# Reshaping a minibinder against tail tubular protein A

The target is tail tubular protein A, a component of bacteriophage tails. The site is a set of strands and adjoining loops, with exposed aromatic side chains and several acidic neighbours.

Target sequence, possibly one domain of the protein: MMTDLEVCNWALRKIGEEPVETLEDNSSLALSCKAQLQPLHSSLLRRFDWSFATFCYYLSPLEQEDDGQWIYPLPRDCLRILKPQNPLLRGLMLYSSMEEFLALTFIKKVKIEDCDPLYCEVLACKLALEVCVQARENEGLKNSLIRDFEVAWDNAVLSSSKERQGEPIYYD

Starting minibinder, 80 residues: MRRSPEEILERFRRDYPQLSDPASMTIAEIAAFGRGIRDMYDVQLENPRLKRRYPSLEEREAFLAELLEVLAEEIRRRAR

Predicted complex (target, then binder):
């Protein structure tokens, strides 16, 4: 389990920079990490069906439209729906012809400290690539960071796939 | 005050008809239902179906609090 700051400092170490004491620092590196961490986190969470980020809620309908469709609210931190397949969506609402509790399986934007450590390495590698100024002028460093990301990605995906084959029920 | 779980559930089924009978649900389903209500609590407080039965905000808060407590108690009962 890692904090936002620890992931940022891991990325800084990978590019040979000194750690920062807080993300509220006005240094260029702290500002870059702060600006990019959460967008990259959301992007990476959307790219794979991560076991640690997969949740199931049973949704209660709010009301029925004139055409007979029932309306269900989506969680604000829902990044991607896994089930039902091909959901009928409008904004933050899901529509269904059946008035029943709707089982929504989805990728939730979990806090970084609730993520699998192997995923946190993926995030740190991606952040390192995005904040590294030297990589634009140093092909060796850039290629090393890309390879670190690819290895971390493969390890995290393999680990999450094995966990999904086991018990898919997750605590909130 | 000191209502049995069965009395509370009957009241909730009458007043919140999309609720399945918790006795027929698995622990995982009950937990998933509770999580959905808690995560979207403000949305459920303004549910038009609930507002028709309980026009005041205080009544709707009391209803949802009782429902969540019944669900939590059922989970504890089965986990004993």
């Amino acid at each position: 389990m890692m904090t936002d700051l620890e992931v940022c400092n891991w990325a800084l170490r990978k590019i040979g920079e000194e750690p920062v004491e807080t993300l509220e620092d006005n240094s260029s590196l702290a500002l870059s990490c702060k600006a990019q961490l959460q967008p990259l986190h959301s992007s990476l969470l959307r790219r794979f069906d991560w076991s640690f980020a997969t949740f199931c809620y049973y949704l209660s309908p709010l009301e029925q439209e004139d055409d007979g469709q029932w309306i269900y609210p989506l969680p604000r931190d829902c990044l991607r729906i896994l089930k039902p397949q091909n959901p009928l969506l409008r904004g933050l609402m899901l529509y269904s012809s059946m008035e029943e509790f709707l089982a929504l399986t989805f990728i939730k934007k979990v806090k970084i400290e609730d993520c699998d450590p192997l995923y946190c390495e993926v995030l740190a590698c991606k952040l390192a690539l995005e904040v590294c100024v030297q990589a634009r002028e140093n092909e060796g460093l850039k290629n090393s960071l890309i390879r670190d990301f690819e290895v971390a990605w493969d390890n995290a995906v393999l680990s999450s796939s094995k966990e999904r084959q086991g018990e898919p029920i997750y605590y909130d | 005050m000191r209502r049995s779980p069965e009395e509370i559930l009957e009241r909730f089924r009458r007043d919140y008809p999309q609720l399945s009978d918790p006795a027929s649900m698995t622990i995982a389903e009950i937990a998933a239902f509770g999580r959905g209500i808690r995560d979207m609590y403000d949305v459920q407080l303004e549910n038009p179906r609930l507002k028709r039965r309980y026009p005041s905000l205080e009544e709707r808060e009391a209803f949802l609090a009782e429902l969540l407590e019944v669900l939590a108690e059922e989970i504890r009962r089965r986990a004993r």

The binder's helix 2 initially lies along target Y57 and Y58, with other segments reaching target F101, L62 and P73 to P75. All structures and binding effects here are predictions, not measurements. Each design makes replacements in the best binder so far, called the template.

## Design 1: A32Y+D39P

Both positions are in helix 2. A32 rests against target Y57 and Y58 and shares a backbone hydrogen bond with Y58. D39 touches target Y57, near the like-charged D77.

The pair is expected to hurt binding, so the template stays. No reliable bound arrangement emerges. Tyrosine may crowd the close backbone approach, while proline, lacking an amide hydrogen, may distort the helix.

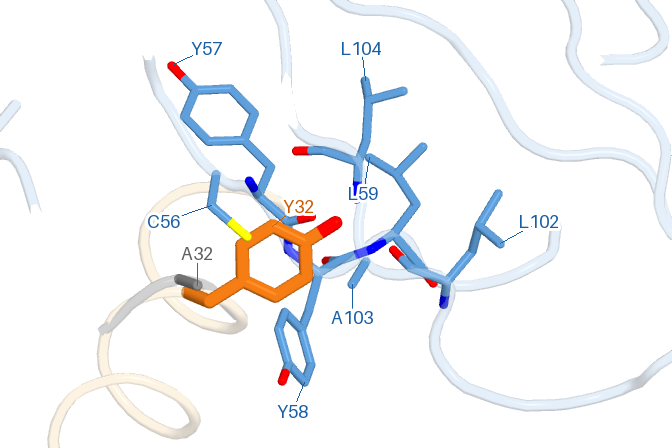
A32Y overlaid on the template's pose near target Y57 and Y58, with the old side chain gray, the new one orange and target residues blue. The close-ups each come from a single predicted structure, whose polar contacts are dashed; a bond that most other predictions lack is treated as absent in the text.

## Design 2: E29W+F33L

In helix 2, E29 touches and hydrogen-bonds to target Y58, while F33 contacts target Y58 and F101.

These replacements are expected to hurt and are dropped. The binder cannot be placed with confidence. Plausibly, tryptophan sacrifices the hydrogen bond while adding awkward bulk, and leucine fits the aromatic surface less well than a ring.

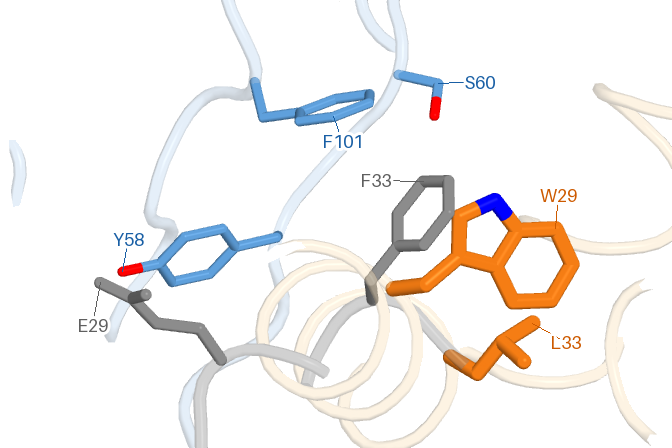
E29W+F33L overlaid on the template's pose beside target Y58, S60 and F101.

## Design 3: A28E+R35M

A28, in helix 2, has no lasting target contact. Two turns along, R35 leans on target Y57 and hydrogen-bonds to the backbone of C56.

This combination is expected to help, and it becomes the template. E28 reaches target Y170, while M35 touches target Y57 and Y171. Flexible, nonpolar methionine may suit these rings well enough to offset the lost hydrogen bond, though either replacement could contribute.

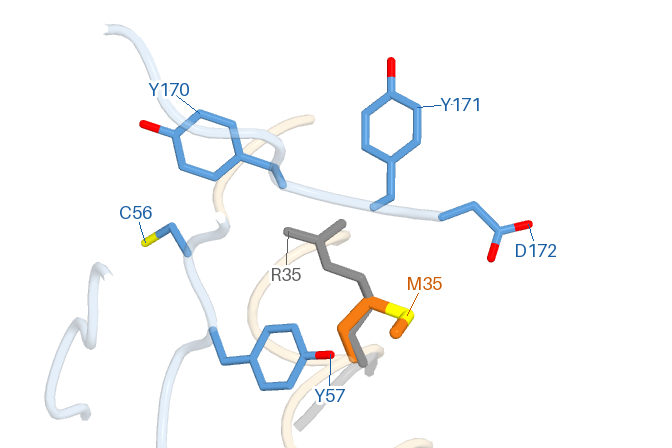
R35M with target C56, Y57, Y170 and Y171.

## Design 4: Q18E+E28A

The binder's loop residue Q18 now lies against target E99 and E100. E28, which touches target Y170, returns to alanine.

The change is expected to hurt and is set aside. E18 touches only target E100, and binder R49 loses its target L62 contact and E99 salt bridge. Since A28 still reaches Y170, repulsion between neighbouring glutamates is a reasonable suspect.

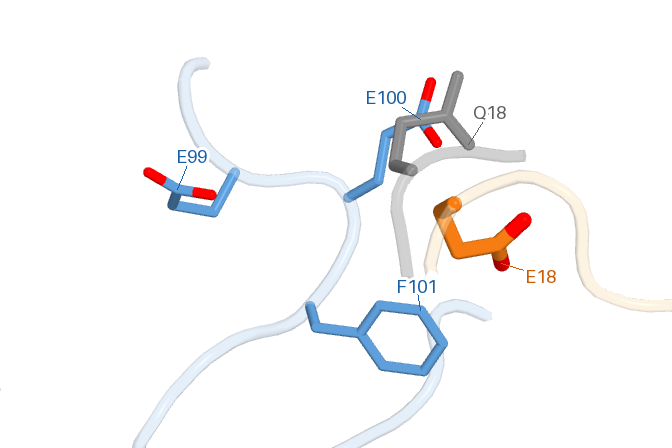
Q18E beside target E99, E100 and F101.

## Design 5: A32N+R49L

A32 holds the backbone hydrogen bond to target Y58. R49, in helix 4, contacts target L62 and W70 and forms a salt bridge with E99.

Together these are expected to hurt badly, leaving the template unchanged. The prediction finds no dependable binding position. Leucine cannot form the salt bridge, and asparagine may be too large so near the target strand.

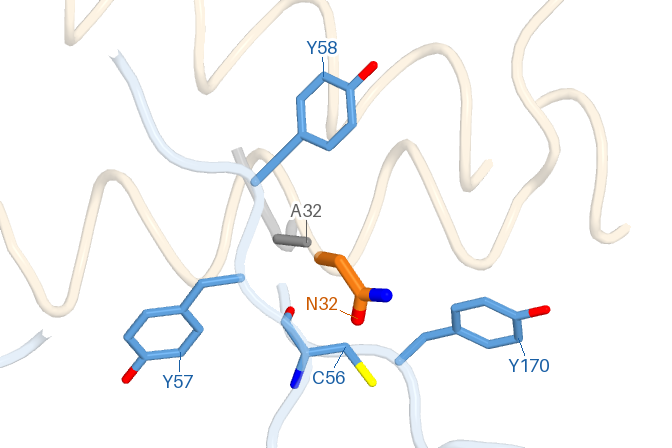
A32N among target C56, Y57, Y58 and Y170.

## Design 6: L19F+R49E

The binder's loop residue L19 touches target F101. R49, the partner of target E99, has its charge reversed.

This pair is expected to hurt a great deal and is discarded. Where the binder sits becomes uncertain. Glutamate probably turns attraction to E99 into repulsion, although phenylalanine could also fit poorly against F101.

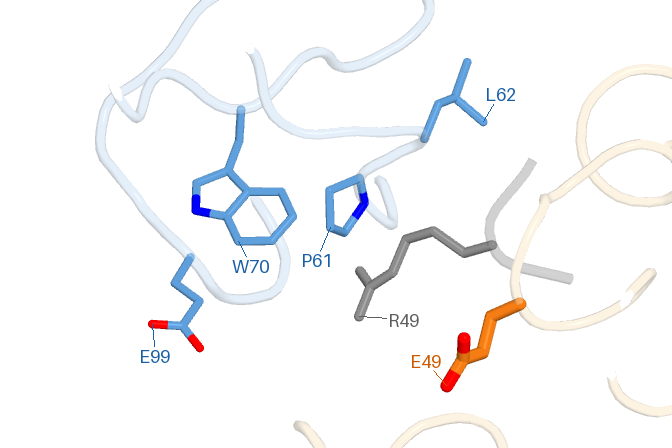
R49E near target L62, W70 and E99.

## Design 7: A31L+M35I

These positions are a turn apart in helix 2. A31 contacts target Y170 and Y171, and M35 spans target Y57 and Y171.

The replacements are expected to hurt, so neither is kept. L31 has no persistent contact and I35 retains only Y57. Binder Y16 gains target F101, while binder Q18 loses target E99. The likely cost is reduced contact with Y170 and Y171, which the branched side chains may fit poorly.

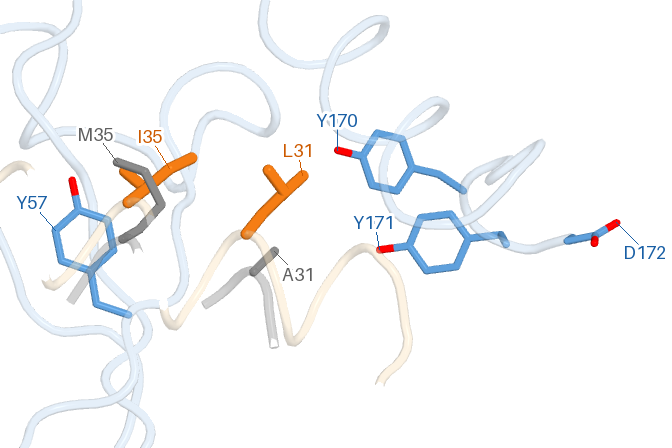
A31L+M35I with target Y57, Y170 and Y171.

## Design 8: A31V+A32L

Adjacent alanines in helix 2 both grow: A31 faces target Y170 and Y171, and A32 faces target Y57 and Y58.

Enlarging them is expected to hurt severely, and the template stands. No convincing complex is predicted. Added hydrophobic bulk probably holds the helix too far from the strand for the backbone hydrogen bond.

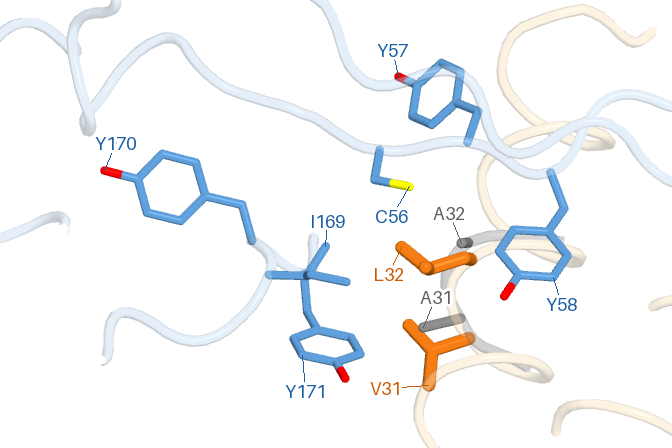
A31V+A32L with target Y57, Y58, Y170 and Y171.

## Design 9: E29D+D39I

In the template, E29 rests on target Y58. D39 touches and hydrogen-bonds to target Y57, still close to target D77.

The design is expected to hurt binding greatly and is not retained. Its placement is unreliable. Isoleucine removes a possible charge repulsion but also the hydrogen-bonding group, and the shorter aspartate may fail to reach Y58.

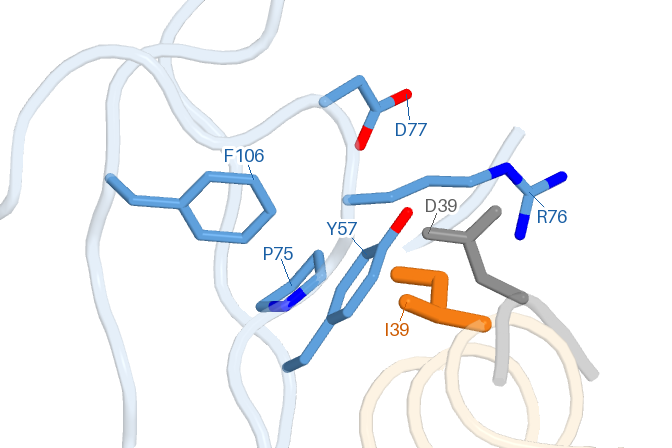
D39I overlaid on the template's pose near target Y57, P75 and D77.

## Design 10: Q18A+S20P

Both positions lie in a binder loop. Q18 contacts target E99 and E100, whereas S20 has no consistent partner.

These replacements are expected to help, and both enter the template. A18 keeps contact with E100, and P20 meets target F101. Proline often sits well against an aromatic face and may also stiffen the loop, but its effect cannot be separated from alanine's.

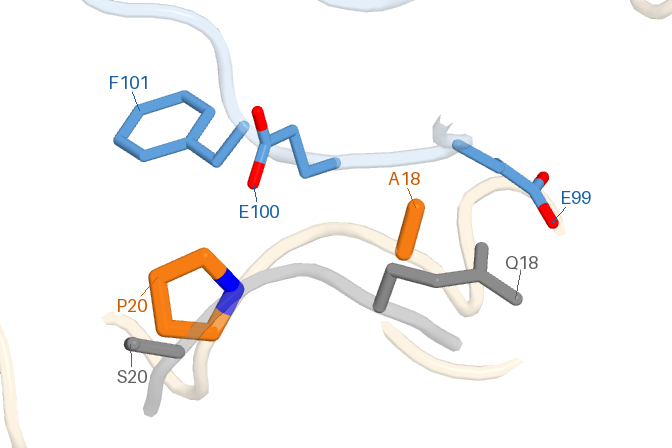
Q18A+S20P beside target E99, E100 and F101.

## Design 11: P20L+M35Y

The loop's P20 touches target F101. In this template, M35 of helix 2 contacts target Y57 and D172.

Replacing them is expected to hurt substantially, so both stay. L20 has no stable contact, while Y35 reaches target Y57, I169, Y170 and Y171. Binder A18 and I27 gain target F101 and Y170 respectively, but binder E28 and A31 lose Y170 and Y171. Losing proline and displacing neighbours may outweigh tyrosine's wider reach.

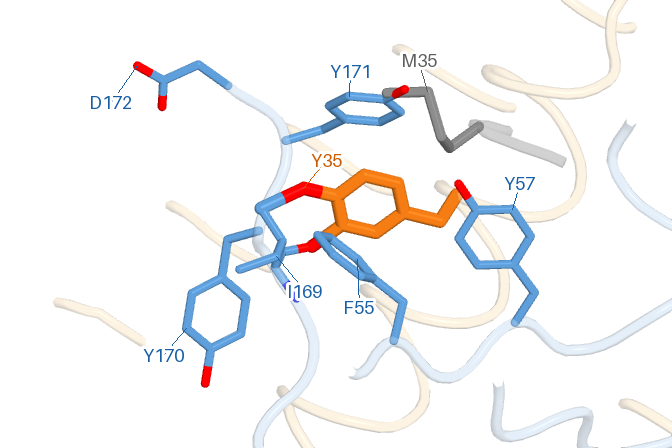
M35Y among target Y57, I169, Y170 and Y171.

## Design 12: F33Y+N47M

F33, in helix 2, sits against target Y58 and F101. The binder's loop residue N47 touches target L62.

This pair is expected to hurt markedly and is rejected. Both new residues keep those partners, but binder A31, M35 and V43 lose target Y171, D172 and L62 respectively. A subtle change in seating is possible, though the contacts do not explain so large an effect.

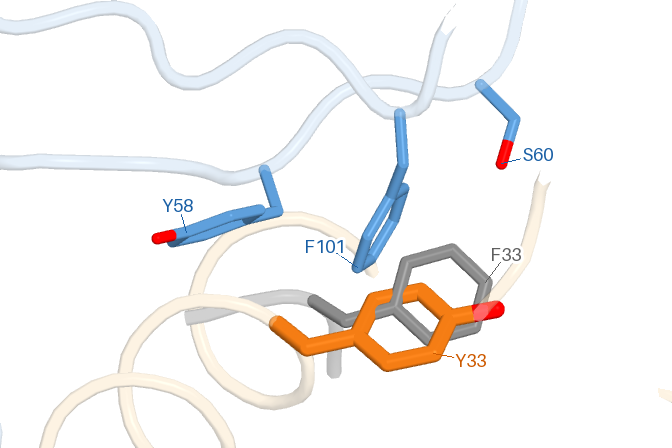
F33Y beside target Y58, S60 and F101.

## Design 13: A32G+E73A

A32 now touches target Y57, Y58 and Y170, without its earlier backbone hydrogen bond. Binder E73, in helix 5, makes no regular target contact.

The combination is expected to help greatly and becomes the template. G32 regains the backbone hydrogen bond to Y58, while A73 stays out of the interface. Binder P17 adds a backbone hydrogen bond to target S60 and contact with P61, and binder E29 reaches target F101. Binder A31 and M35 lose target Y171 and D172, and binder R52 loses its salt bridge to target E63.

Removing a methyl group probably lets the helix settle closer to the strand, consistent with the setbacks involving tyrosine, asparagine and leucine here. An indirect contribution from E73A remains possible.

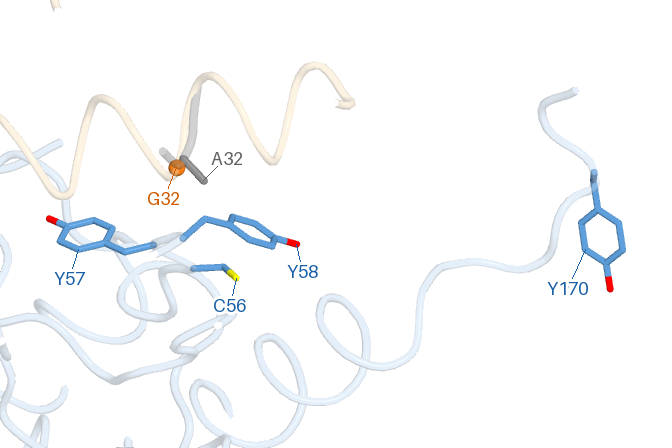
A32G with target C56, Y57, Y58 and Y170.

## Design 14: E29D+Q44H

E29 now contacts target Y58 and F101. Q44, in helix 3, only grazes target L62 and P73.

These replacements are expected to hurt considerably and are not carried forward. The binder shifts, leaving D29 brushing target C56 and H44 against target S60 and F101. Some contacts form elsewhere, but binder Y16 and P17 lose their hold on target S60 and P61. Both designs containing E29D fare poorly, suggesting that glutamate's length matters, although histidine may drive the shift.

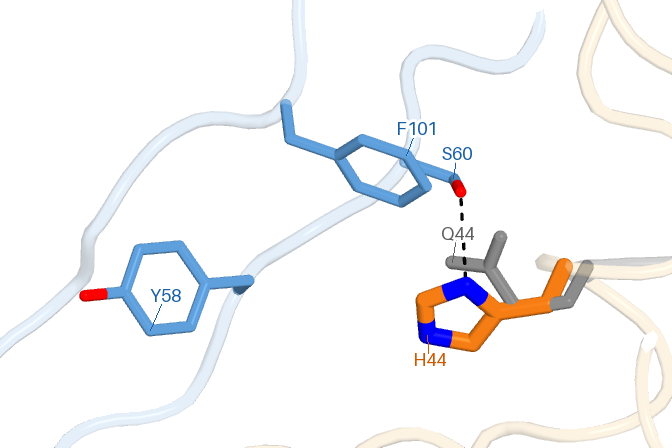
Q44H near target Y58, S60 and F101, with the old binder overlaid on the new pose.

## Design 15: M40A+N47F

Both are binder loop positions. M40 covers target P73, L74 and P75, and N47 meets target L62.

The pair is expected to hurt sharply, so the template remains. No trustworthy docking arrangement results. Alanine probably leaves the nonpolar patch uncovered, and phenylalanine may be too bulky beside L62.

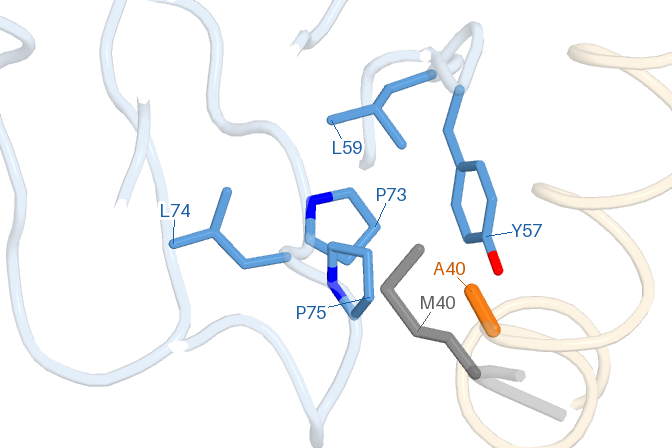
M40A near target L59, P73, L74 and P75.

## Design 16: E29R+G36D

In helix 2, E29 lies against target Y58 and F101, while G36 makes only glancing contact with target Y57.

This change is expected to hurt heavily and is left out. The binder's position is unresolved. Aspartate may crowd another close approach to the strand, and arginine alters both length and charge at position 29.

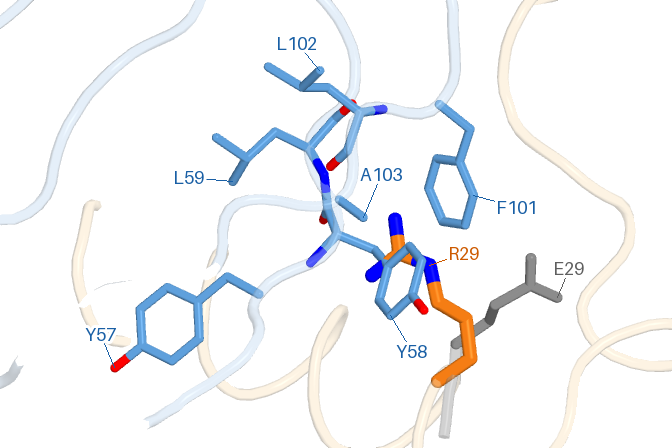
E29R overlaid on the template's pose near target Y57, Y58 and F101.

## The resulting binder

Design 13 is the best overall, carrying Q18A+S20P+A28E+A32G+R35M+E73A. Together these replacements are expected to help greatly relative to the start, and the interface is predicted with confidence.

Final sequence: MRRSPEEILERFRRDYPALPDPASMTIEEIAGFGMGIRDMYDVQLENPRLKRRYPSLEEREAFLAELLEVLAAEIRRRAR

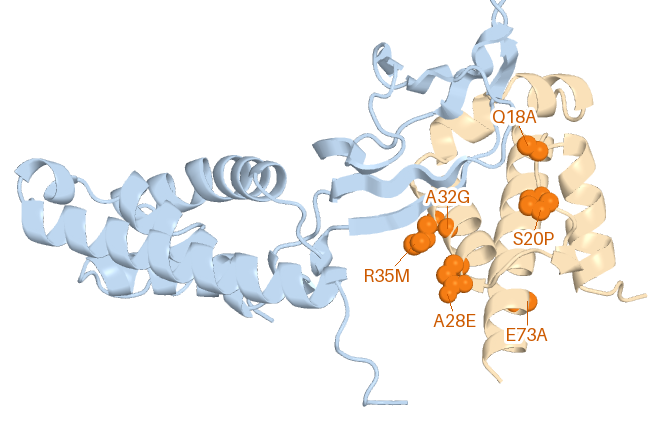
The final complex, with the target pale blue, the binder pale orange and side chains that differ from the start as orange spheres.

## What this target wants from a binder

Because the replacements come in pairs, preferences at single positions are inferences. The predictions favor a helix lying close along target Y57 and Y58, with glycine at binder position 32 for the backbone hydrogen bond and probably glycine at 36. Around these, they favor glutamate at 29, phenylalanine at 33, flexible methionine at 35 and hydrogen-bonding aspartate at 39.

On the flanks, the predictions favor nonpolar cover: binder L19, P20 and M25 on target F101, binder M40 on target P73 to P75, and binder V43 on target L62 and P73. Binder P17 hydrogen-bonds to target S60, and binder N47 and R49 engage target L62, the arginine through a hydrogen bond to its backbone.

They disfavor extra bulk at binder positions 31, 32, 36 and 47, shorter side chains at 29 and 40, and negative charge at 18 or 49, near the target's acidic E99 and E100.